# Tuning a minibinder to an IrrE N-terminal-like domain

Our starting design is a 73-residue minibinder modelled against an IrrE N-terminal-like domain-containing protein. Its helix 4 lies along the target helix spanning Q87 to Y97, with binder F67 and F71 against target I91, and salt bridges from binder R60 and R64 to target E107 and D89. Helix 1 and strands 1 and 2 reach across to the target's tail, around L122 to L128.

Target: MSEDALEYIALQWASRIRDRPLPDGLEGVYDVERNEIILSDRLSSIQRRCVLAHEISHAKHHDVGCKADAYTEQRADAEAARMLISQADYITAEILYGNDECAIARELNVMPWIIQAYKNWLHDSVAL

Starting binder: NPLEERFSNAGLRIIKTKEGIKIIPNEEGLRRMGMDDEDIEMLADGKAEDLTPEQRAEVRAKIRAKFAAYFAQ

Modelled complex:
């Protein structure tokens, strides 16, 4: 999904998107009180697209940032991965590159943690 | 499980592994889905690692389009 399409989706749930300096280690945040997505102004294009998709999940669910828990973060990662990667994309890359997550991430133009989140979602979605 | 059923009908088996997941294509199933023998051979035995980046992108786009058509239904 393109960055323009992601920004359109983001604005269905958040009032605006802001690019601002953020503390080291903080790439994005959803401000529930102002209904705003805030992204670090130091992100690469690929990073920004991935972090934006993650924050869209928080905006969609009205998540409170100061109460983020493992479930809420895992849901945001899974939803971001599913926004950025179609089933056709993942299947094709997995068959072509196998277990090389970095190669898959490069071919799909996403951060590696998006590939891991997609794999986790798929693993949790199938029966053993 | 609806997800596993859609994958199986597309000629794909999903296996849970220690590393998470692996997708294993079944040649007869891929043929039924409409993939020709040339494309099926390209998916075998790590053939993609011998391709130039340009060739790999072309193969990926072709195979992706077939799966996208299937999963859109």
């Amino acid at each position: 999904m393109s960055e323009d399409a992601l920004e359109y989706i983001a604005l269905q749930w958040a009032s605006r998107i802001r690019d601002r300096p953020l503390p080291d280690g903080l790439e994005g945040v959803y401000d529930v009180e102002r209904n705003e997505i805030i992204l670090s102004d130091r992100l690469s294009s690929i990073q920004r697209r991935c972090v934006l998709a993650h924050e869209i999940s928080h905006a969609k669910h009205h998540d409170v940032g100061c109460k983020a828990d493992a479930y809420t973060e895992q849901r945001a990662d899974a939803e971001a991965a599913r926004m950025l990667i179609s089933q056709a994309d993942y299947i094709t890359a997995e068959i072509l590159y196998g277990n090389d997550e970095c190669a898959i991430a490069r071919e799909l133009n996403v951060m590696p943690w998006i590939i891991q989140a997609y794999k986790n979602w798929l693993h949790d979605s199938v029966a053993l | 499980n609806p997800l596993e059923e859609r994958f199986s009908n597309a000629g794909l088996r999903i296996i849970k592994t220690k590393e998470g997941i692996k997708i294993i294509p079944n040649e007869e199933g891929l043929r039924r889905m409409g993939m020709d023998d040339e494309d099926i051979e390209m998916l075998a035995d790590g053939k993609a690692e011998d391709l130039t980046p340009e060739q790999r992108a072309e193969v990926r786009a072709k195979i992706r389009a077939k799966f996208a058509a299937y999963f859109a239904q």

All structures and outcomes here come from a computational model, so they are plausible predictions that no experiment has checked. Each round edits the best design so far, the parent. Throughout, residues numbered above 73 are the target's, and the rest are the binder's.

## Round 1

What happens with K16Y in strand 1 and A68I in helix 4? Predicted affinity is lower. K16 hydrogen-bonds to the backbone of target H123 and V126, while A68 only grazes A88. The variant has no reliable placement, and we cannot tell which edit is responsible.

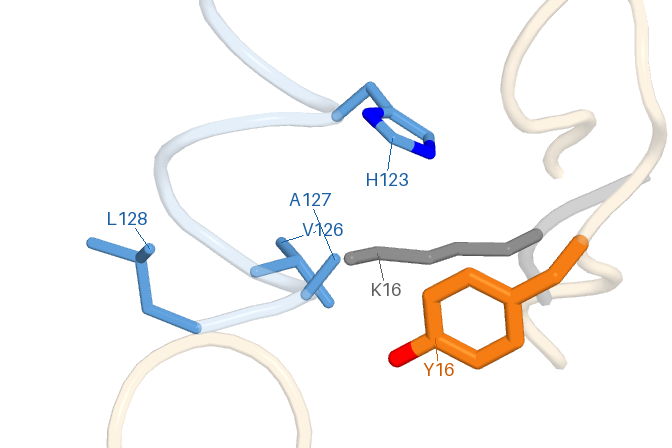
K16Y near target H123, V126, A127 and L128, with the old side chain gray, the new one orange and target residues blue. These views use one predicted model apiece and draw its polar contacts as dashes; the text follows the consensus of the predictions, so the two can differ.

## Round 2

How does L12F, in strand 1, fare? It is predicted to destabilize the complex greatly. Leucine rests on target I91, but with phenylalanine the model finds no convincing pose. The rigid ring may be too bulky here.

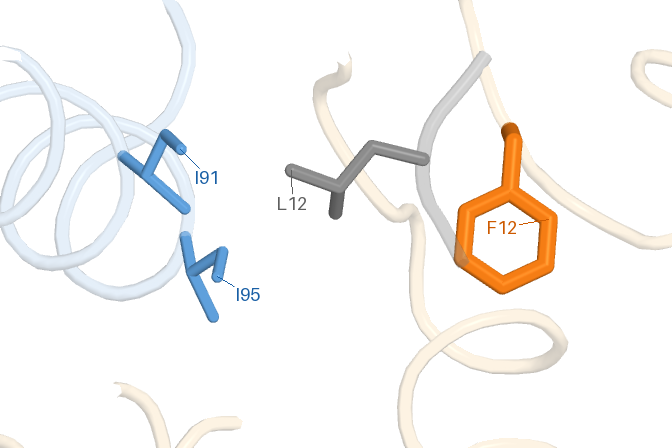
L12F beside target I91 and I95.

## Round 3

What do I63V and R64F do to helix 4? Predicted affinity is essentially unchanged, and the parent stays. Valine still touches target T92. Phenylalanine keeps arginine's contact with A88 and D89 but gives up the salt bridge to D89, which suggests that this charge pair is dispensable.

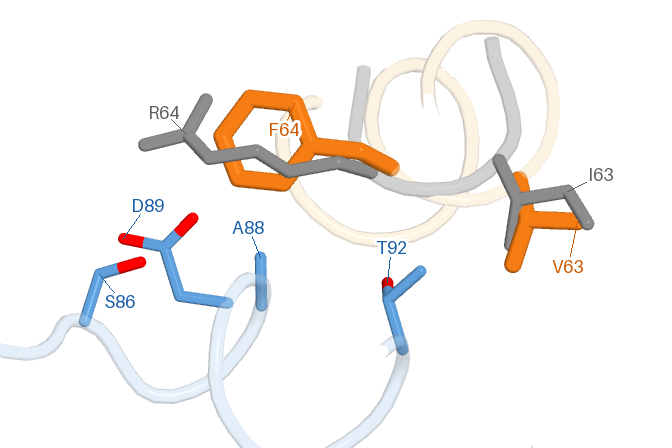
R64F and I63V with target S86, A88, D89 and T92.

## Round 4

And E4V, in helix 1? It is expected to leave affinity about level, so it is not kept. Valine touches target V126 but loses glutamate's hydrogen bond to the A127 backbone. Binder K16 also loses its backbone bonds, so these polar links to the tail may add little.

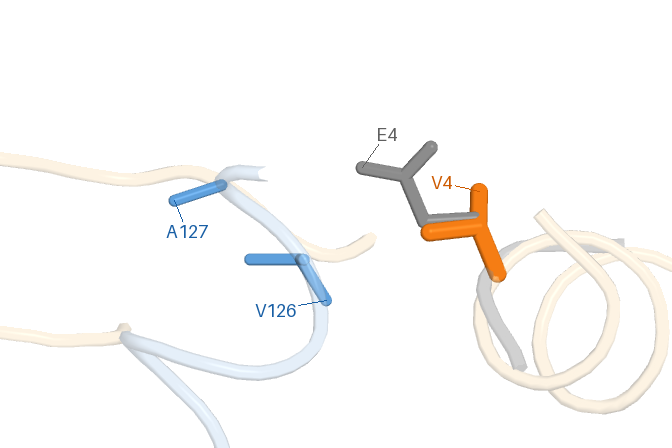
E4V next to target V126 and A127.

## Round 5

Does R56K, in helix 4, make a difference? It is predicted to stabilize the complex and enters the parent. Arginine hydrogen-bonds to target Y97; the shorter lysine bonds to the L96 backbone and lies against both residues. Binder A48, I63 and R64 gain contacts as L43 loses its hold on I95, suggesting a snugger seat on the target helix.

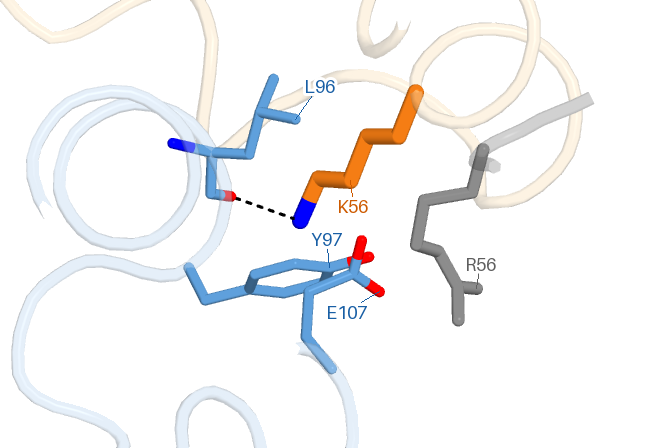
R56K among target L96, Y97 and E107.

## Round 6

What about F7Y in helix 1 with K22R in strand 2? Predicted affinity is higher, and both carry forward. Tyrosine keeps the ring on target I91. Where lysine only brushes E94, arginine forms a salt bridge and reaches G98 and N99. That reach is a plausible cause, though neither edit is tested alone.

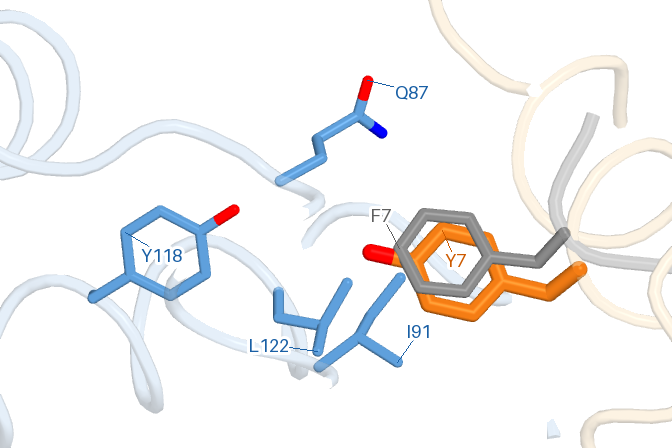
F7Y with target Q87, I91, Y118 and L122.

## Round 7

What does L12F do in this parent? It is expected to reduce affinity sharply. The ring touches target I95 as well as I91, but binder P25 loses I95, I23 loses L122 and R22 loses G98. It seems to crowd its neighbours, so a side chain can gain contact at the interface's expense.

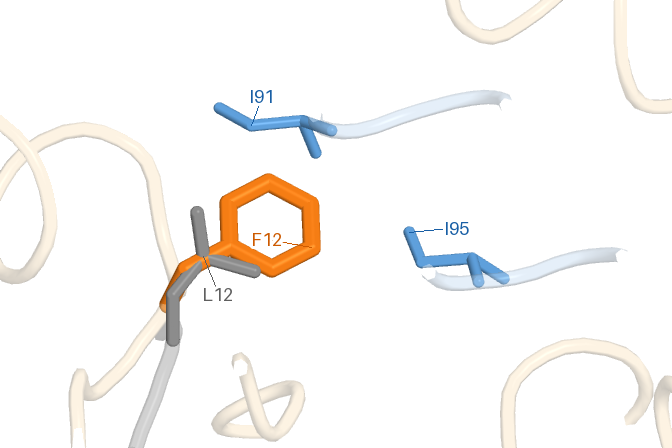
L12F against target I91 and I95.

## Round 8

How does the same swap play out in helix 1, as L3F? Predicted affinity hardly moves, and the parent stands. Phenylalanine settles against target W121, L122, S125 and V126, which leucine only skims. The added contact does not explain the flat result.

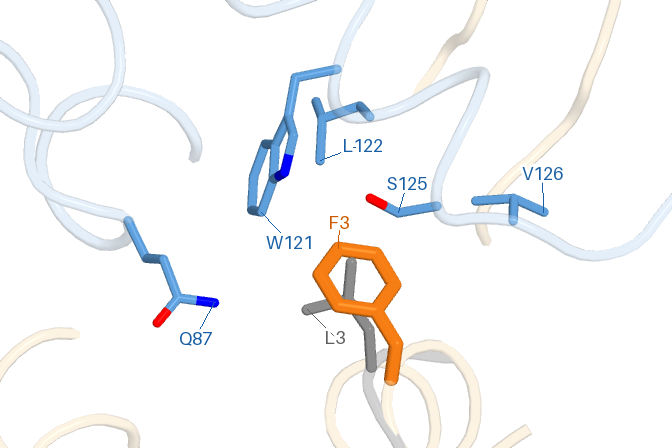
L3F amid target Q87, W121, L122, S125 and V126.

## Round 9

What follows from E4M together with R22L? The pair is predicted to destabilize the complex severely. The binder changes pose: methionine leaves the target's tail, and leucine lands on Q87 and I91. Losing arginine's salt bridge to E94 is the likelier cause, since position 4 tolerates valine, but the edits are not separated.

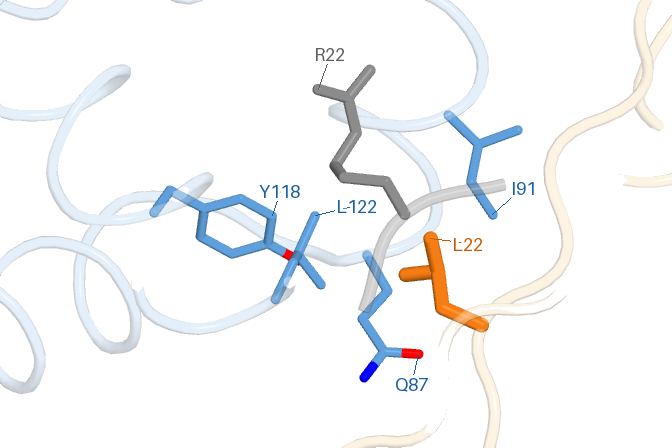
R22L with target Q87, I91, Y118 and L122, the old binder laid onto the new pose.

## Round 10

Where do P25V in strand 2 and R64Y in helix 4 take us? They are expected to enhance affinity, and both join the parent. Valine keeps proline's contact with target I95, which binder L43 and I63 now also touch. Tyrosine trades the D89 salt bridge for packing on A88 and D89. Better coverage of the greasy I95 may help, though the credit cannot be divided.

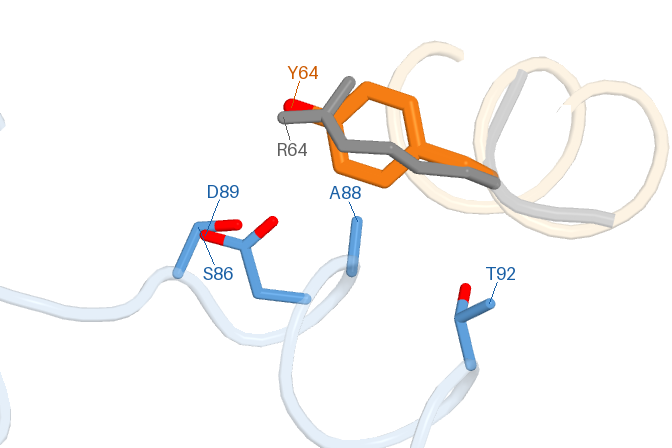
R64Y near target S86, A88, D89 and T92.

## Round 11

What comes of G20F, in the loop between the strands? Predicted affinity falls. Like glycine, phenylalanine scarcely meets target H123. The backbones of binder T17 and K18 gain hydrogen bonds to H123, while E4 loses its bond to A127. Perhaps the turn needs glycine's flexibility; the contacts do not settle it.

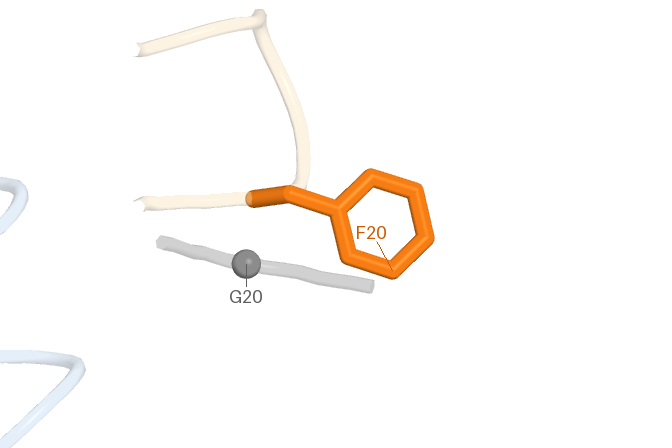
G20F, with no target residue close enough to draw.

## Round 12

How about removing a charge with E4Q? Predicted affinity holds steady, and the edit is set aside. Glutamine loses the bond to target A127 and merely grazes V126. As with valine, binder K16's backbone bonds go too, at no evident cost.

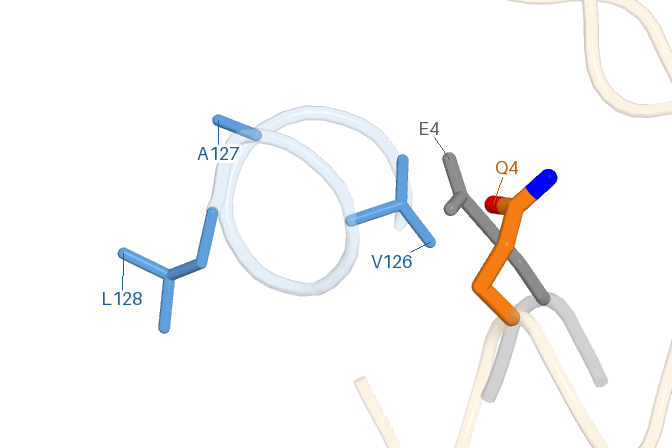
E4Q beside target V126, A127 and L128.

## Round 13

What does the loop edit E49I bring? It is predicted to stabilize the complex and is adopted. Glutamate makes only glancing contact with target L96, whereas isoleucine rests on G98, although binder L43 slips off I95. Glycine leaves its backbone exposed, and a nonpolar side chain probably covers it more readily than a charged one.

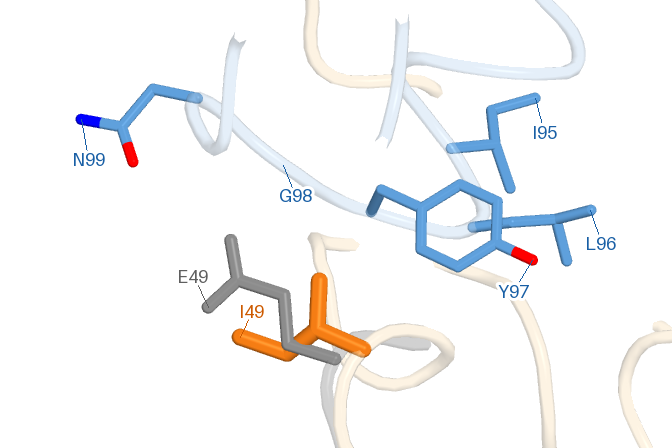
E49I along target I95, L96, Y97, G98 and N99.

## Round 14

What if E4P comes with Y64E? Predicted affinity is far lower, with no trustworthy pose. Proline cannot make E4's side-chain bond to target A127 and may disturb helix 1. Glutamate replaces a ring on A88 and D89 with a charge that D89 could repel. Either could be responsible.

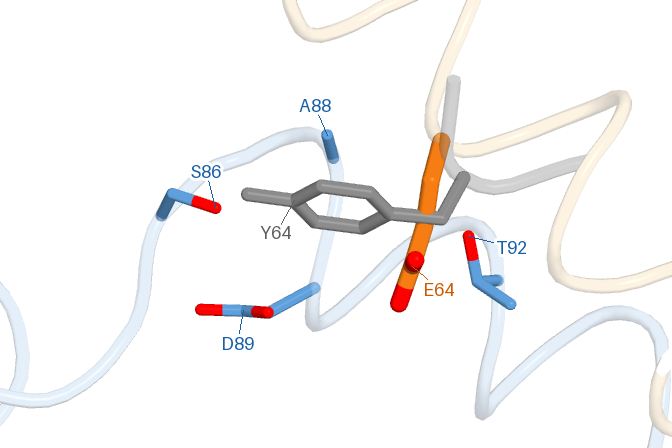
Y64E with target S86, A88, D89 and T92, the variant laid onto the earlier design's pose.

## Round 15

How does reversing a charge with K16D turn out? It is expected to reduce affinity greatly. Lysine bonds to the backbone of target H123 and V126; aspartate makes no lasting contact, and the pose changes. Since rounds 4 and 12 lose those bonds harmlessly, the likelier problem is a short, negative side chain facing backbone carbonyls.

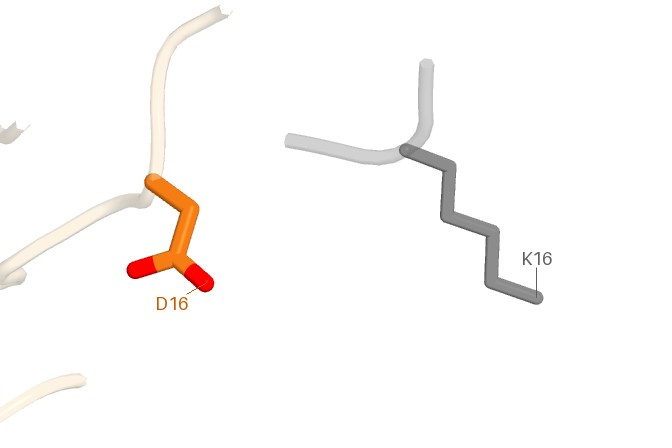
K16D, the old binder laid onto the new pose, with no target residue close enough to draw.

## Round 16

What is the effect of I49G? It is predicted to destabilize the complex. Glycine gives up the contact with target G98, and despite gains by binder L43 and R60, A48 loses I95, I63 loses L96 and K56 loses its bond to L96. Isoleucine appears to steady this whole edge.

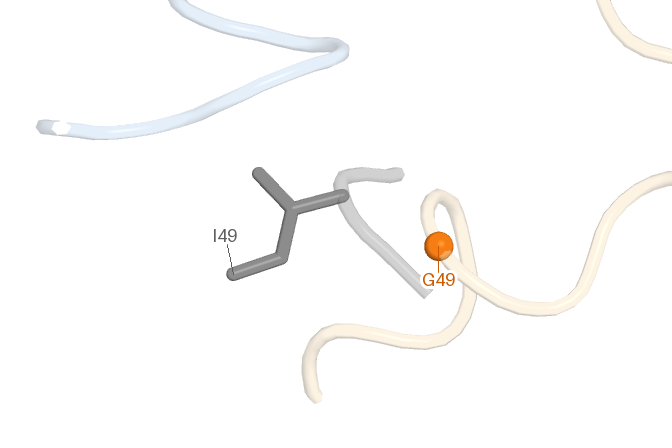
I49G, the old binder laid onto the new pose, with no target residue close enough to draw.

## Round 17

And F71L, near the end of helix 4? Predicted affinity drops steeply. Phenylalanine spans target Q87 and I91; leucine touches Q87 and A88 but misses I91, and binder F67 loses A88. Being hydrophobic is apparently not enough without the ring's reach.

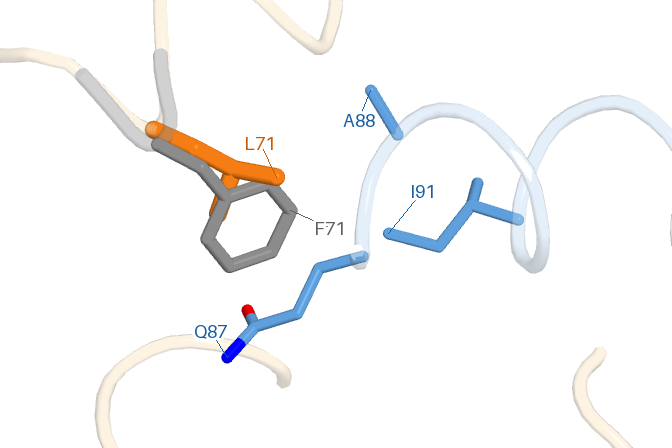
F71L with target Q87, A88 and I91.

## Round 18

What do R22K and F71Y do together? They are predicted to destabilize the complex greatly, leaving no dependable pose. Lysine may not reproduce arginine's hold on target E94, G98 and N99, and tyrosine adds a hydroxyl to the ring beside I91. Their effects cannot be told apart.

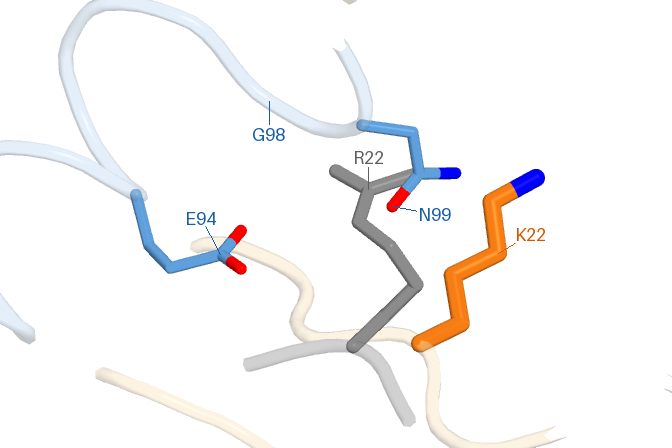
R22K near target E94, G98 and N99.

## Round 19

What about K56Y and F67M, both in helix 4? Predicted affinity is much lower, and the model cannot place the binder with confidence. The pair removes the lysine bonded to target L96 and the ring covering A88, I91 and I95. Either loss might matter.

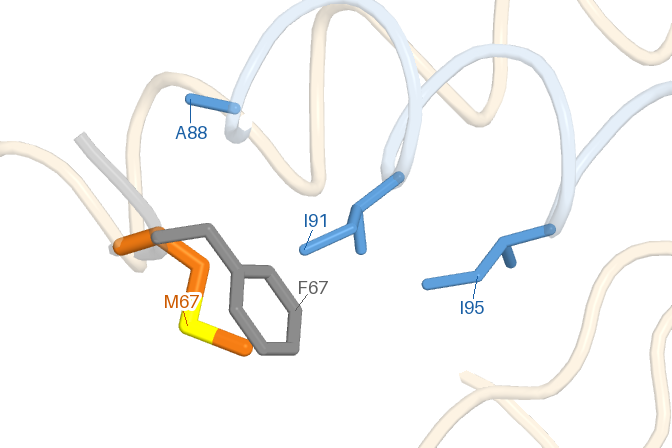
F67M with target A88, I91 and I95, the variant laid onto the earlier design's pose.

## The design and its target

The best design is the parent from round 13, carrying F7Y, R22 in place of K22, P25V, E49I, R56K and R64Y. Its predicted affinity is far higher than the start's, and its interface is modelled with confidence.

Final binder: NPLEERYSNAGLRIIKTKEGIRIIVNEEGLRRMGMDDEDIEMLADGKAIDLTPEQKAEVRAKIYAKFAAYFAQ

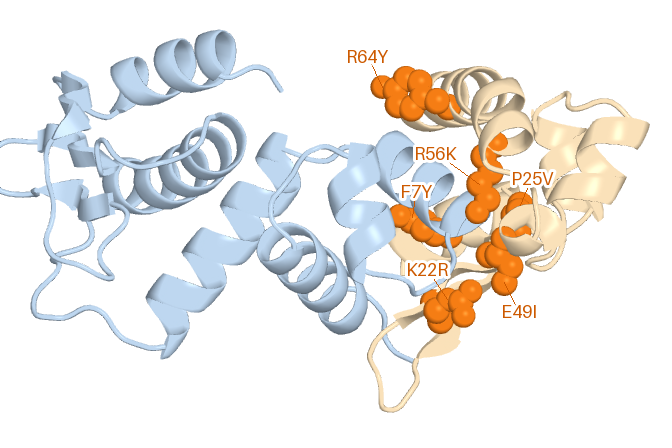
The final complex, with the target pale blue, the binder pale orange and side chains that differ from the start as orange spheres.

The predictions favor a fitted hydrophobic cover over target I91, I95 and L96: leucine at binder position 12, phenylalanine at 71, and the supporting contacts of Y7, V25, I63 and F67. Around it they favor lysine at 56 for the L96 backbone, isoleucine at 49 over G98, and lysine at 16 facing the tail. Arginine at 22 against E94 and tyrosine at 64 beside D89 also feature, though both arrive in paired edits. Binder positions 3 and 4 show some tolerance.

They argue against a ring at 12 or 20, an acid at 16, glycine at 49 and leucine at 71. Paired edits also counsel caution about replacing R22 or F67, or putting an acid beside target D89.